# Interface changes in a minibinder against a phage portal protein

The target is a phage portal protein, possibly a single domain of it. Its binding site combines an exposed strand edge with a helical surface bearing both charged and hydrophobic side chains.

Target sequence: MSDIKNMSLNGFFKSNAKSLPDVKVVVSERFTNEDGTPIEWVLHPISTKKVEEITKRNTKTTIKNGKKESVVNEENLNAELLEAVVLYPSLNDADLQDSYGVSSANELLSVMLYPGETQVLTNALQEVMAGTKANDIDELKN

Starting sequence of the 71-residue minibinder: QSPKRIFRRQLRRIRRMARNGEISPDQAERLIDRALAFYVAASGNGGGQFRYYVDADDDDDDDDDDDDDDQ

Predicted structure:
């Protein structure tokens, strides 16, 4: 017999609920701190609502032959997910974009990163989106 | 299993649940939007556009998802 109605909600209030940890990743050793150590990029988890908003913004839906057909721009969706998730470096920083001769976060990533580095960032995005250790990042340290 | 195959399987399940009345059409769209975001995140540099039917019958997509890799 369960007394669900008597269970406290205190742990669920926003002020009491713990945040998911940020994901920190060395995307490339080409980016170094002043002390010469590799910079860790910081990816911040986003809410389900934010994910849905970003996806909807990058999806166009039409009626075709009496059915709803959706078309998503995969590149733009991925770019907006990264833009929302990457806390550091700020991909919308004007000086950073100017240093690469671009004017958007999507354009910045495409000119800043080599393909392997893009894959590292993509794996980190997947980890943030999954909210788990489904990708065993620790194995890369060995 | 490829991220695209995983997404198509999830899409079929979501559409079936909506047809059966287990979820509303609005709930189905939100679930599809979530699944799509995971597909794109897992795929990385998917270049271009991806098309899918939101409310189609399973027949529109079943053949692609059920293909076996015969070697």
């Amino acid at each position: 017999m369960s007394d669900i109605k008597n269970m406290s909600l205190n742990g669920f209030f926003k002020s009491n609920a713990k945040s998911l940890p940020d994901v920190k990743v060395v995307v490339s050793e080409r980016f170094t701190n002043e002390d010469g150590t590799p910079i860790e990029w910081v990816l911040h988890p986003i809410s389900t609502k934010k994910v849905e908003e970003i996806t909807k913004r990058n999806t166009k839906t039409t009626i075709k032959n009496g059915k709803k057909e959706s078309v998503v721009n995969e590149e733009n969706l991925n770019a907006e997910l990264l833009e929302a998730v990457v806390l550091y470096p700020s991909l919308n920083d004007a000086d950073l974009q100017d240093s690469y001769g671009v004017s958007s976060a999507n354009e910045l990533l495409s000119v800043m990163l080599y393909p392997g580095e893009t894959q590292v960032l993509t794996n980190a995005l997947q980890e943030v989106m999954a909210g788990t250790k489904a990708n065993d990042i620790d194995e890369l340290k060995n | 299993q490829s991220p695209k195959r995983i997404f198509r399987r999830q899409l079929r399940r979501i559409r079936r649940m909506a047809r059966n009345g287990e979820i509303s059409p609005d709930q189905a769209e939100r679930l599809i939007d979530r699944a799509l975001a995971f597909y794109v995140a897992a795929s990385g540099n998917g270049g271009g556009q991806f098309r899918y039917y939101v409310d189609a019958d399973d027949d529109d997509d079943d053949d692609d998802d059920d293909d076996d890799d015969d070697q």

All structures and binding outcomes here are computed, and none has been tested by experiment.

In the starting model, the binder's second helix lies across the target's helices, while its strand pairs with the target segment from K68 to E74. Each variant is built from, and compared with, the incumbent, meaning the best design so far. Changes always refer to binder residues.

## G44L

Binder G44, in the loop after the second helix, only grazes target N78 and T122. With leucine here, the predicted grip on the target loosens, and the starting design remains the incumbent. The variant has no reliably modelled binding mode. The loop may need glycine's flexibility, or may lack room for a large side chain.

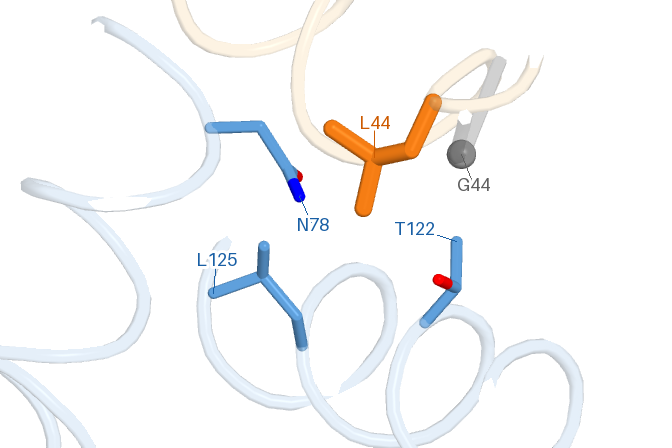
G44L near target N78, T122 and L125, with the old residue in gray, the new side chain in orange and target residues in blue. Each close-up shows one of several predicted models, with close polar atoms joined by dashes; the description keeps to bonds found in a majority of the models.

## R34K/A42L/R51K

In the binder helix, R34 rests on target T48 and forms a salt bridge with target E52, while A42 meets target Q126. Binder R51, in the strand, lies against target E69 and V71. The set is predicted to be strongly affinity-reducing and is dropped. No dependable complex emerges. Both lysines preserve charge, which makes crowding by leucine a plausible cause, but the changes cannot be separated.

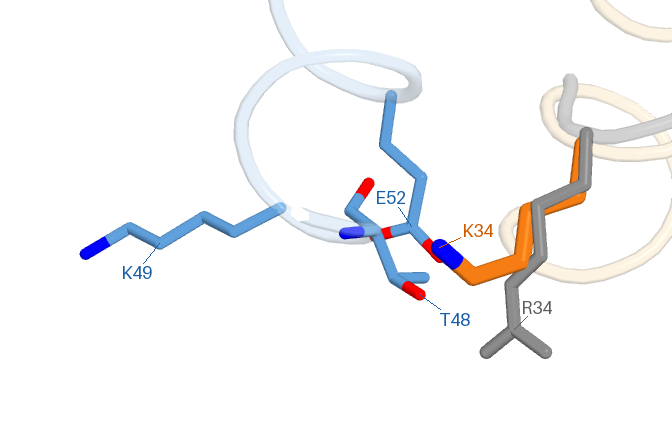
R34K with target T48, K49 and E52.

## L36N

Binder L36 reaches from the second helix to target T55 and V72. In predicted binding, L36N underperforms the incumbent and is discarded. Its placement on the target is uncertain. Leucine probably fills a nonpolar space between the target's helix and strand, where a shorter, polar amide would be poorly satisfied.

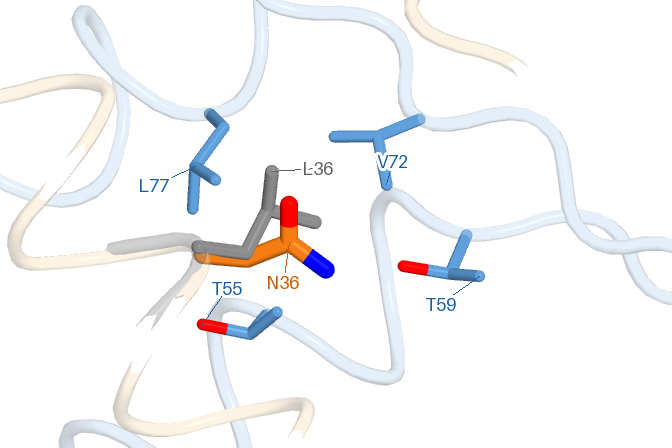
L36N with target T55, T59, V72 and L77.

## R34L/F38L

Both changes lie in the binder helix, where R34 contacts target T48 and E52, and F38 contacts target M129. With the two leucines in place, predicted affinity holds, and the incumbent stays. Binder L34 keeps the contact with target T48 but gives up the salt bridge, and L38 still reaches target M129. Neither the bridge nor the aromatic ring appears essential in this combination.

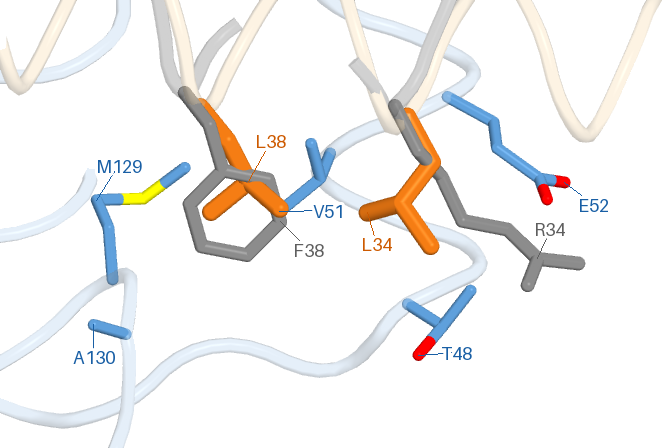
R34L/F38L with target T48, V51, E52, M129 and A130.

## F38L/D60Y

Binder F38 leans on target M129, and D60, in the binder's third helix, pairs with target K67. The modelled grip neither tightens nor loosens appreciably, so the pair is not adopted. Leucine again maintains the methionine contact, whereas the tyrosine finds no stable partner. The salt bridge from binder E29 to target K68 also disappears, suggesting that these peripheral charge pairs contribute little.

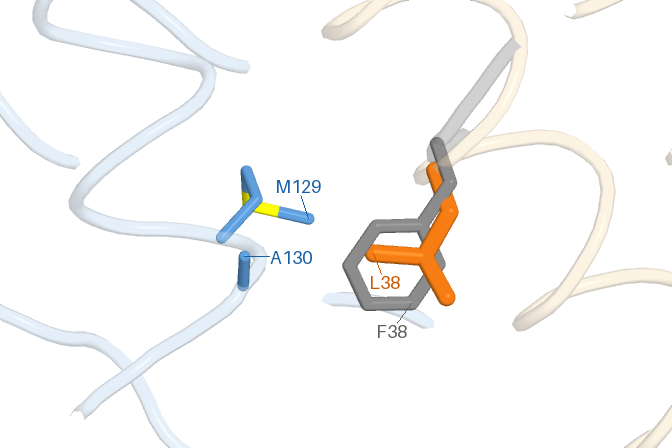
F38L with target M129 and A130.

## R51L/Y52R/Y53Q

These consecutive residues belong to the binder strand. R51 contacts target E69 and V71, Y52 lies against target S70 and shares a backbone hydrogen bond with it, and Y53 covers target K67 and E69. The set is computed to be sharply affinity-reducing and is rejected. No bound arrangement can be trusted. Losing both aromatic rings may undermine the strand pairing, although the loss of arginine could also matter.

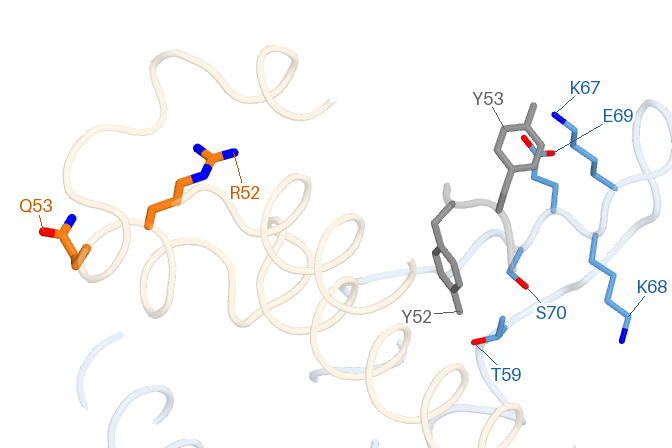
Y52R/Y53Q with target T59, K67, K68, E69 and S70.

## Y52H

Here binder Y52, the strand partner of target S70, changes alone. The variant falls far short of the incumbent in predicted binding and is set aside. It yields no convincing docked structure. Histidine can in principle make the same backbone hydrogen bond, so the result points to the side chain: tyrosine's larger ring probably supplies packing that steadies the strand.

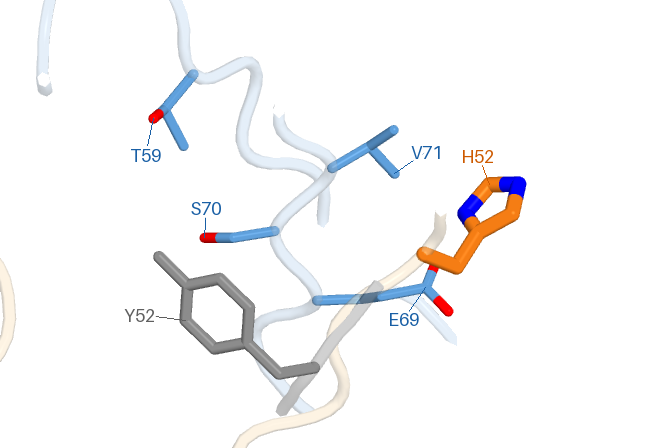
Y52H with target T59, E69, S70 and V71.

## L36Y/Y52L

Binder helix residue L36 touches target T55 and V72, and binder strand residue Y52 pairs with target S70. When their side chains are exchanged, predicted affinity falls steeply, and the exchange is not kept. The new contacts cannot be assigned reliably. Together with the single changes at these positions, this suggests that each needs a particular shape as well as hydrophobic character.

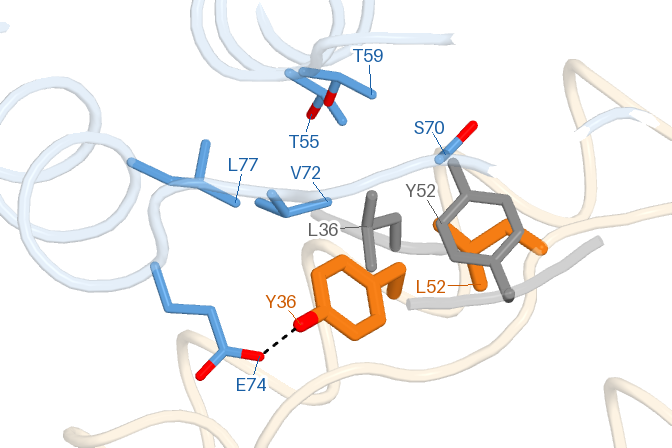
L36Y/Y52L with target T55, T59, S70, V72, E74 and L77.

## V40Y/R51K

V40 in the binder helix sits against target L77 and N78, and R51 in its strand against target E69 and V71. The predicted grip loosens greatly, leaving the incumbent in place. The model settles on no credible complex. Tyrosine may be too bulky for the valine site, but R51K, untested alone, cannot be excluded as a cause.

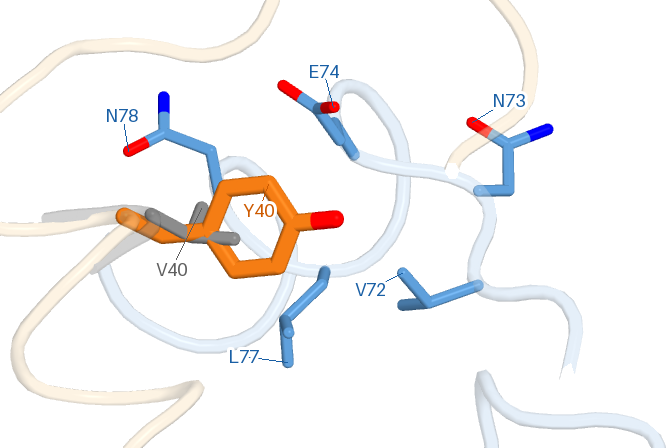
V40Y with target V72, N73, E74, L77 and N78.

## E29F/L36G/D55E

In the binder helix, E29 forms a salt bridge with target K68, and L36 contacts target T55 and V72. Binder loop residue D55 hydrogen-bonds to the backbone of target K68. The prediction marks this set as strongly affinity-reducing, and it is dropped. Its bound geometry is unresolved. Glycine removes the leucine's packing and tends to destabilize helices, a plausible explanation, though the other changes may contribute.

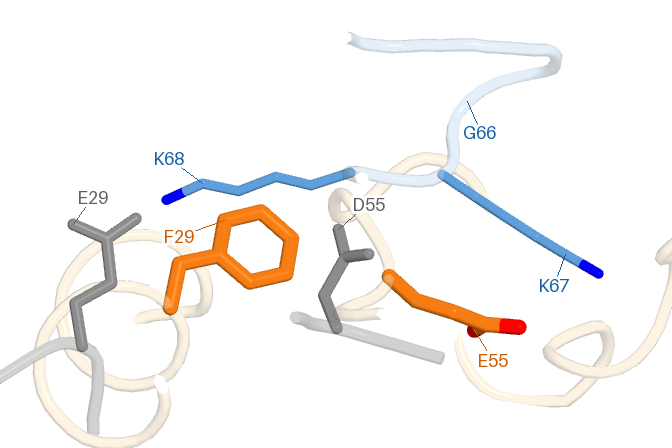
D55E/E29F with target G66, K67 and K68.

## F50L

F50, in the binder strand, shares a backbone hydrogen bond with target V72 and rests against target V72 and E74. F50L outperforms the starting design in predicted binding and becomes the incumbent. Leucine retains the hydrogen bond and the contact with target E74, but no longer packs against target V72. Elsewhere, binder F38 reaches target A130, and binder R51 gains a salt bridge with target E69. The smaller side chain may let the helix and strand settle more favorably.

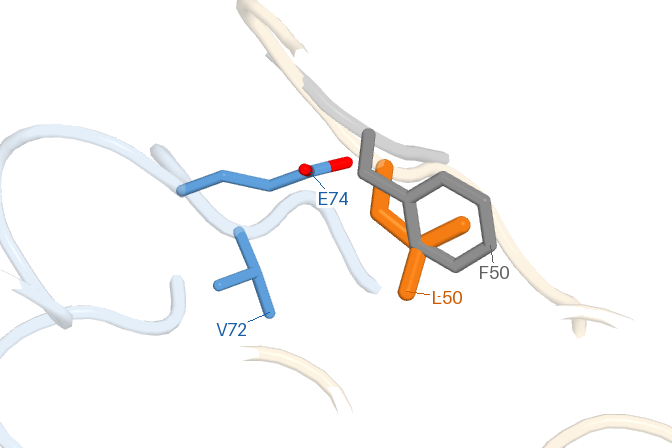
F50L with target V72 and E74.

## E29D

In the new incumbent, binder helix residue E29 only brushes target K56. When aspartate replaces it, predicted affinity falls, so glutamate stays. D29 makes just a glancing contact with target K68. These marginal contacts do not explain the loss, though aspartate's lower helix propensity might.

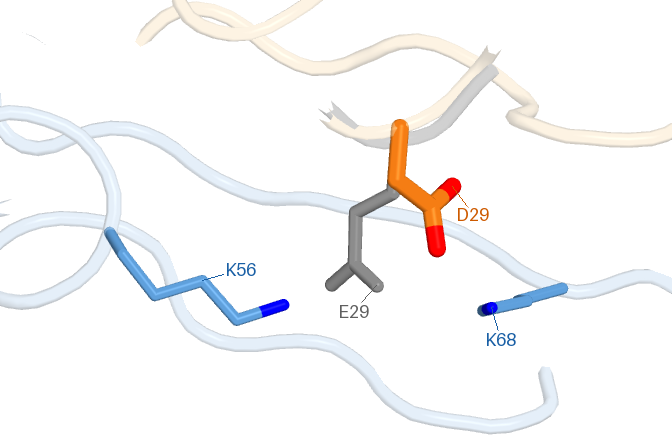
E29D with target K56 and K68.

## D33L/G47S/Q49E

Binder helix residue D33 contacts target T55, with a hydrogen bond from its backbone. Binder G47, in the loop, skims target E74 and E75, and Q49, in the strand, lies on target V71. The modelled grip tightens, and all three changes are carried forward.

Binder L33 now spans target E52, T55 and K56, while S47 and E49 keep their predecessors' contacts. Binder R30 gains a salt bridge with target E52, and binder F38 loses touch with target A130. Leucine plausibly suits the aliphatic parts of the target side chains and removes a negative charge near target E52, but its contribution is not isolated.

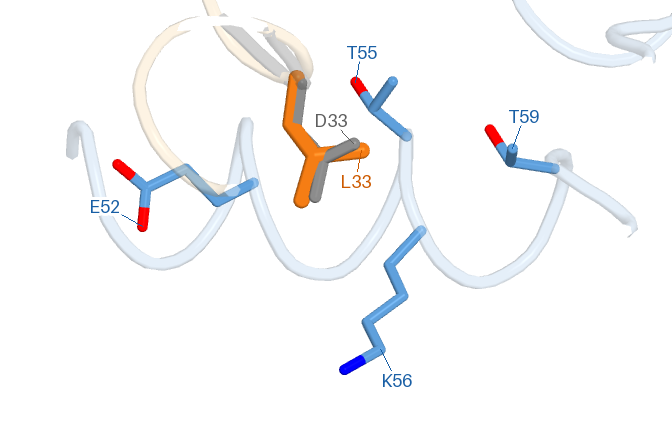
D33L with target E52, T55, K56 and T59.

## A41V/G46P

Binder A41, in the helix, now contacts target L125 and M129, while loop residue G46 scarcely reaches target E74 and E75. The pair is predicted to be affinity-enhancing and enters the incumbent. Valine keeps alanine's contacts and adds packing and a backbone hydrogen bond with target Q126. Proline settles against target E74 and N78, and the salt bridge from binder R30 to target E52 is lost. Fuller packing, a stiffer loop or both could account for the gain.

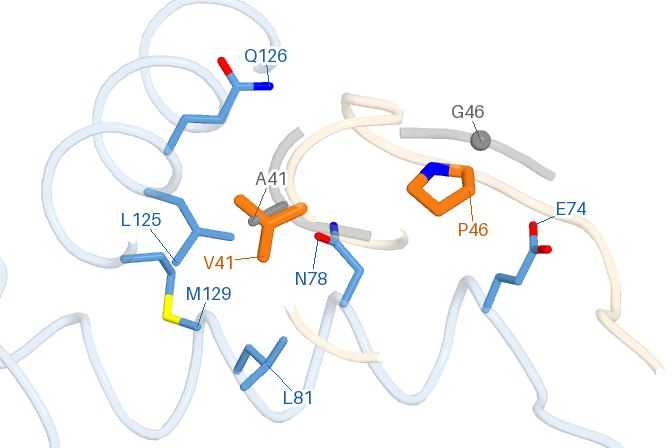
A41V/G46P with target E74, N78, L81, L125, Q126 and M129.

## E29Q/R34A/S47E

In the binder helix, E29 now forms a salt bridge with target K56, and R34 still engages target T48 and E52. Binder loop residue S47 lightly touches target E74 and E75. The set trails the incumbent in computed binding and is rejected.

Both helix positions lose their salt bridges: Q29 merely grazes target K56, and A34 has no persistent contact. Binder E47 sits at the edge of target E75, where like charges may repel. Since R34L/F38L is tolerated, lost packing at position 34 may matter more than its lost charge, although no single cause is established.

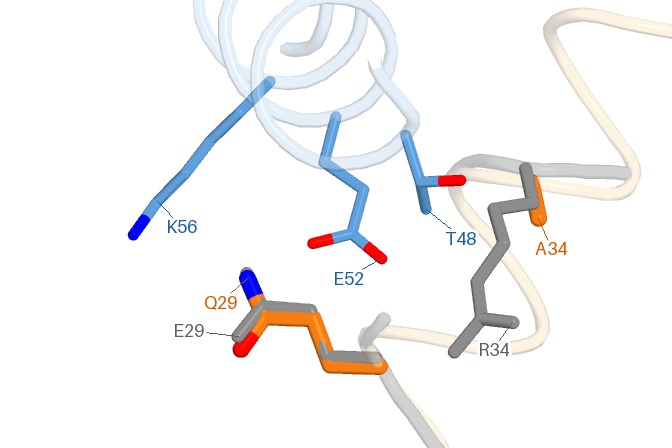
R34A/E29Q with target T48, E52 and K56.

## D61A

Binder D61, in the third helix, has no lasting contact with the target. With alanine here, predicted affinity holds, and the incumbent is unchanged. Alanine likewise finds no partner, consistent with a position outside the working interface.

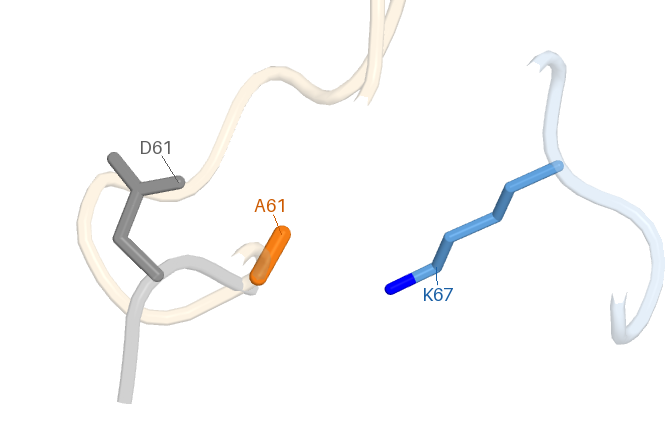
D61A with target K67.

## S47G

This change restores the original glycine in the binder loop, where S47 brushes target E74 and E75. The predicted grip stays about the same, and serine is retained. Glycine makes the same faint contacts. Serine therefore seems dispensable in this background, which suggests that the earlier gain comes from D33L, Q49E or both.

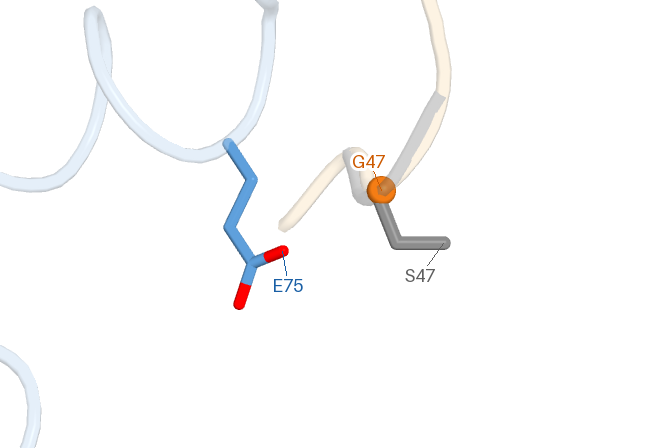
S47G with target E75.

## G48N/Y52H/A56H

Binder G48, just before the strand, and Y52, within it, share backbone hydrogen bonds with target E74 and S70, respectively. Binder A56, in the following loop, hardly reaches target K67. The set is predicted to be severely affinity-reducing and is discarded.

Both hydrogen bonds disappear. Binder N48 only skims target E75, while H52 hydrogen-bonds to target E69 and lies against it and V71. Binder H56 contacts target K67 and K68, bonding to the latter's backbone. Binder R51 now pairs with the backbone of target V72, and binder L50 meets target V71 and N73, suggesting a slipped strand register. In the binder helix, L33 loses target E52 and Y39 loses target E74. The new contacts apparently cannot offset this displacement. Y52H is unfavorable alone in the starting design and is a likely contributor.

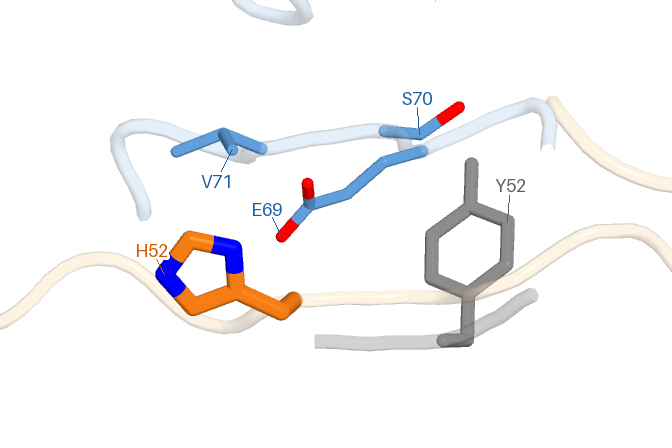
Y52H with target E69, S70 and V71.

## D33L/A41V/G46P/G47S/Q49E/F50L

The best design overall carries these six changes. Its modelled interface is confident, and its predicted binding is far better than that of the starting design.

Final sequence: QSPKRIFRRQLRRIRRMARNGEISPDQAERLILRALAFYVVASGNPSGELRYYVDADDDDDDDDDDDDDDQ

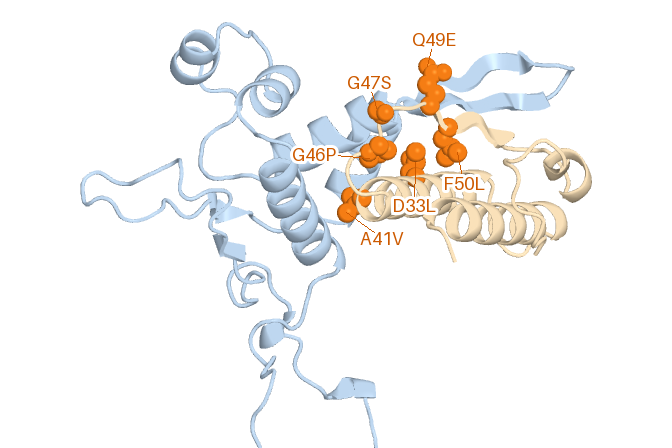
The final complex, with the target in pale blue, the binder in pale orange and side chains that differ from the start as orange spheres.

## What the target wants from a binder

The predictions favor a strand paired in register with the target's exposed edge, with binder G48, L50, Y52 and V54 bonding to the backbones of target E74, V72, S70 and K68. Leucine is preferred to phenylalanine at binder position 50. Tyrosine is favored at 52, where every variant carrying a replacement fares much worse.

Along the binder helix, the predictions favor moderately sized hydrophobic side chains: L33 against target E52, T55 and K56, L36 between target T55 and V72, V40 against target L77 and N78, and V41 against target L125, Q126 and M129. Proline fits the binder loop at 46. Of these, only L36 is tested by a single change. Glutamate is preferred to aspartate at binder position 29, while leucines at 34 and 38, glycine at 47 and alanine at 61 are tolerated.

The changes to avoid, on these predictions, are replacing binder L36 or Y52 and disturbing the strand register. Bulk at binder position 44 is also disfavored, as it may be at 40 and 42, where the evidence comes only from combined changes.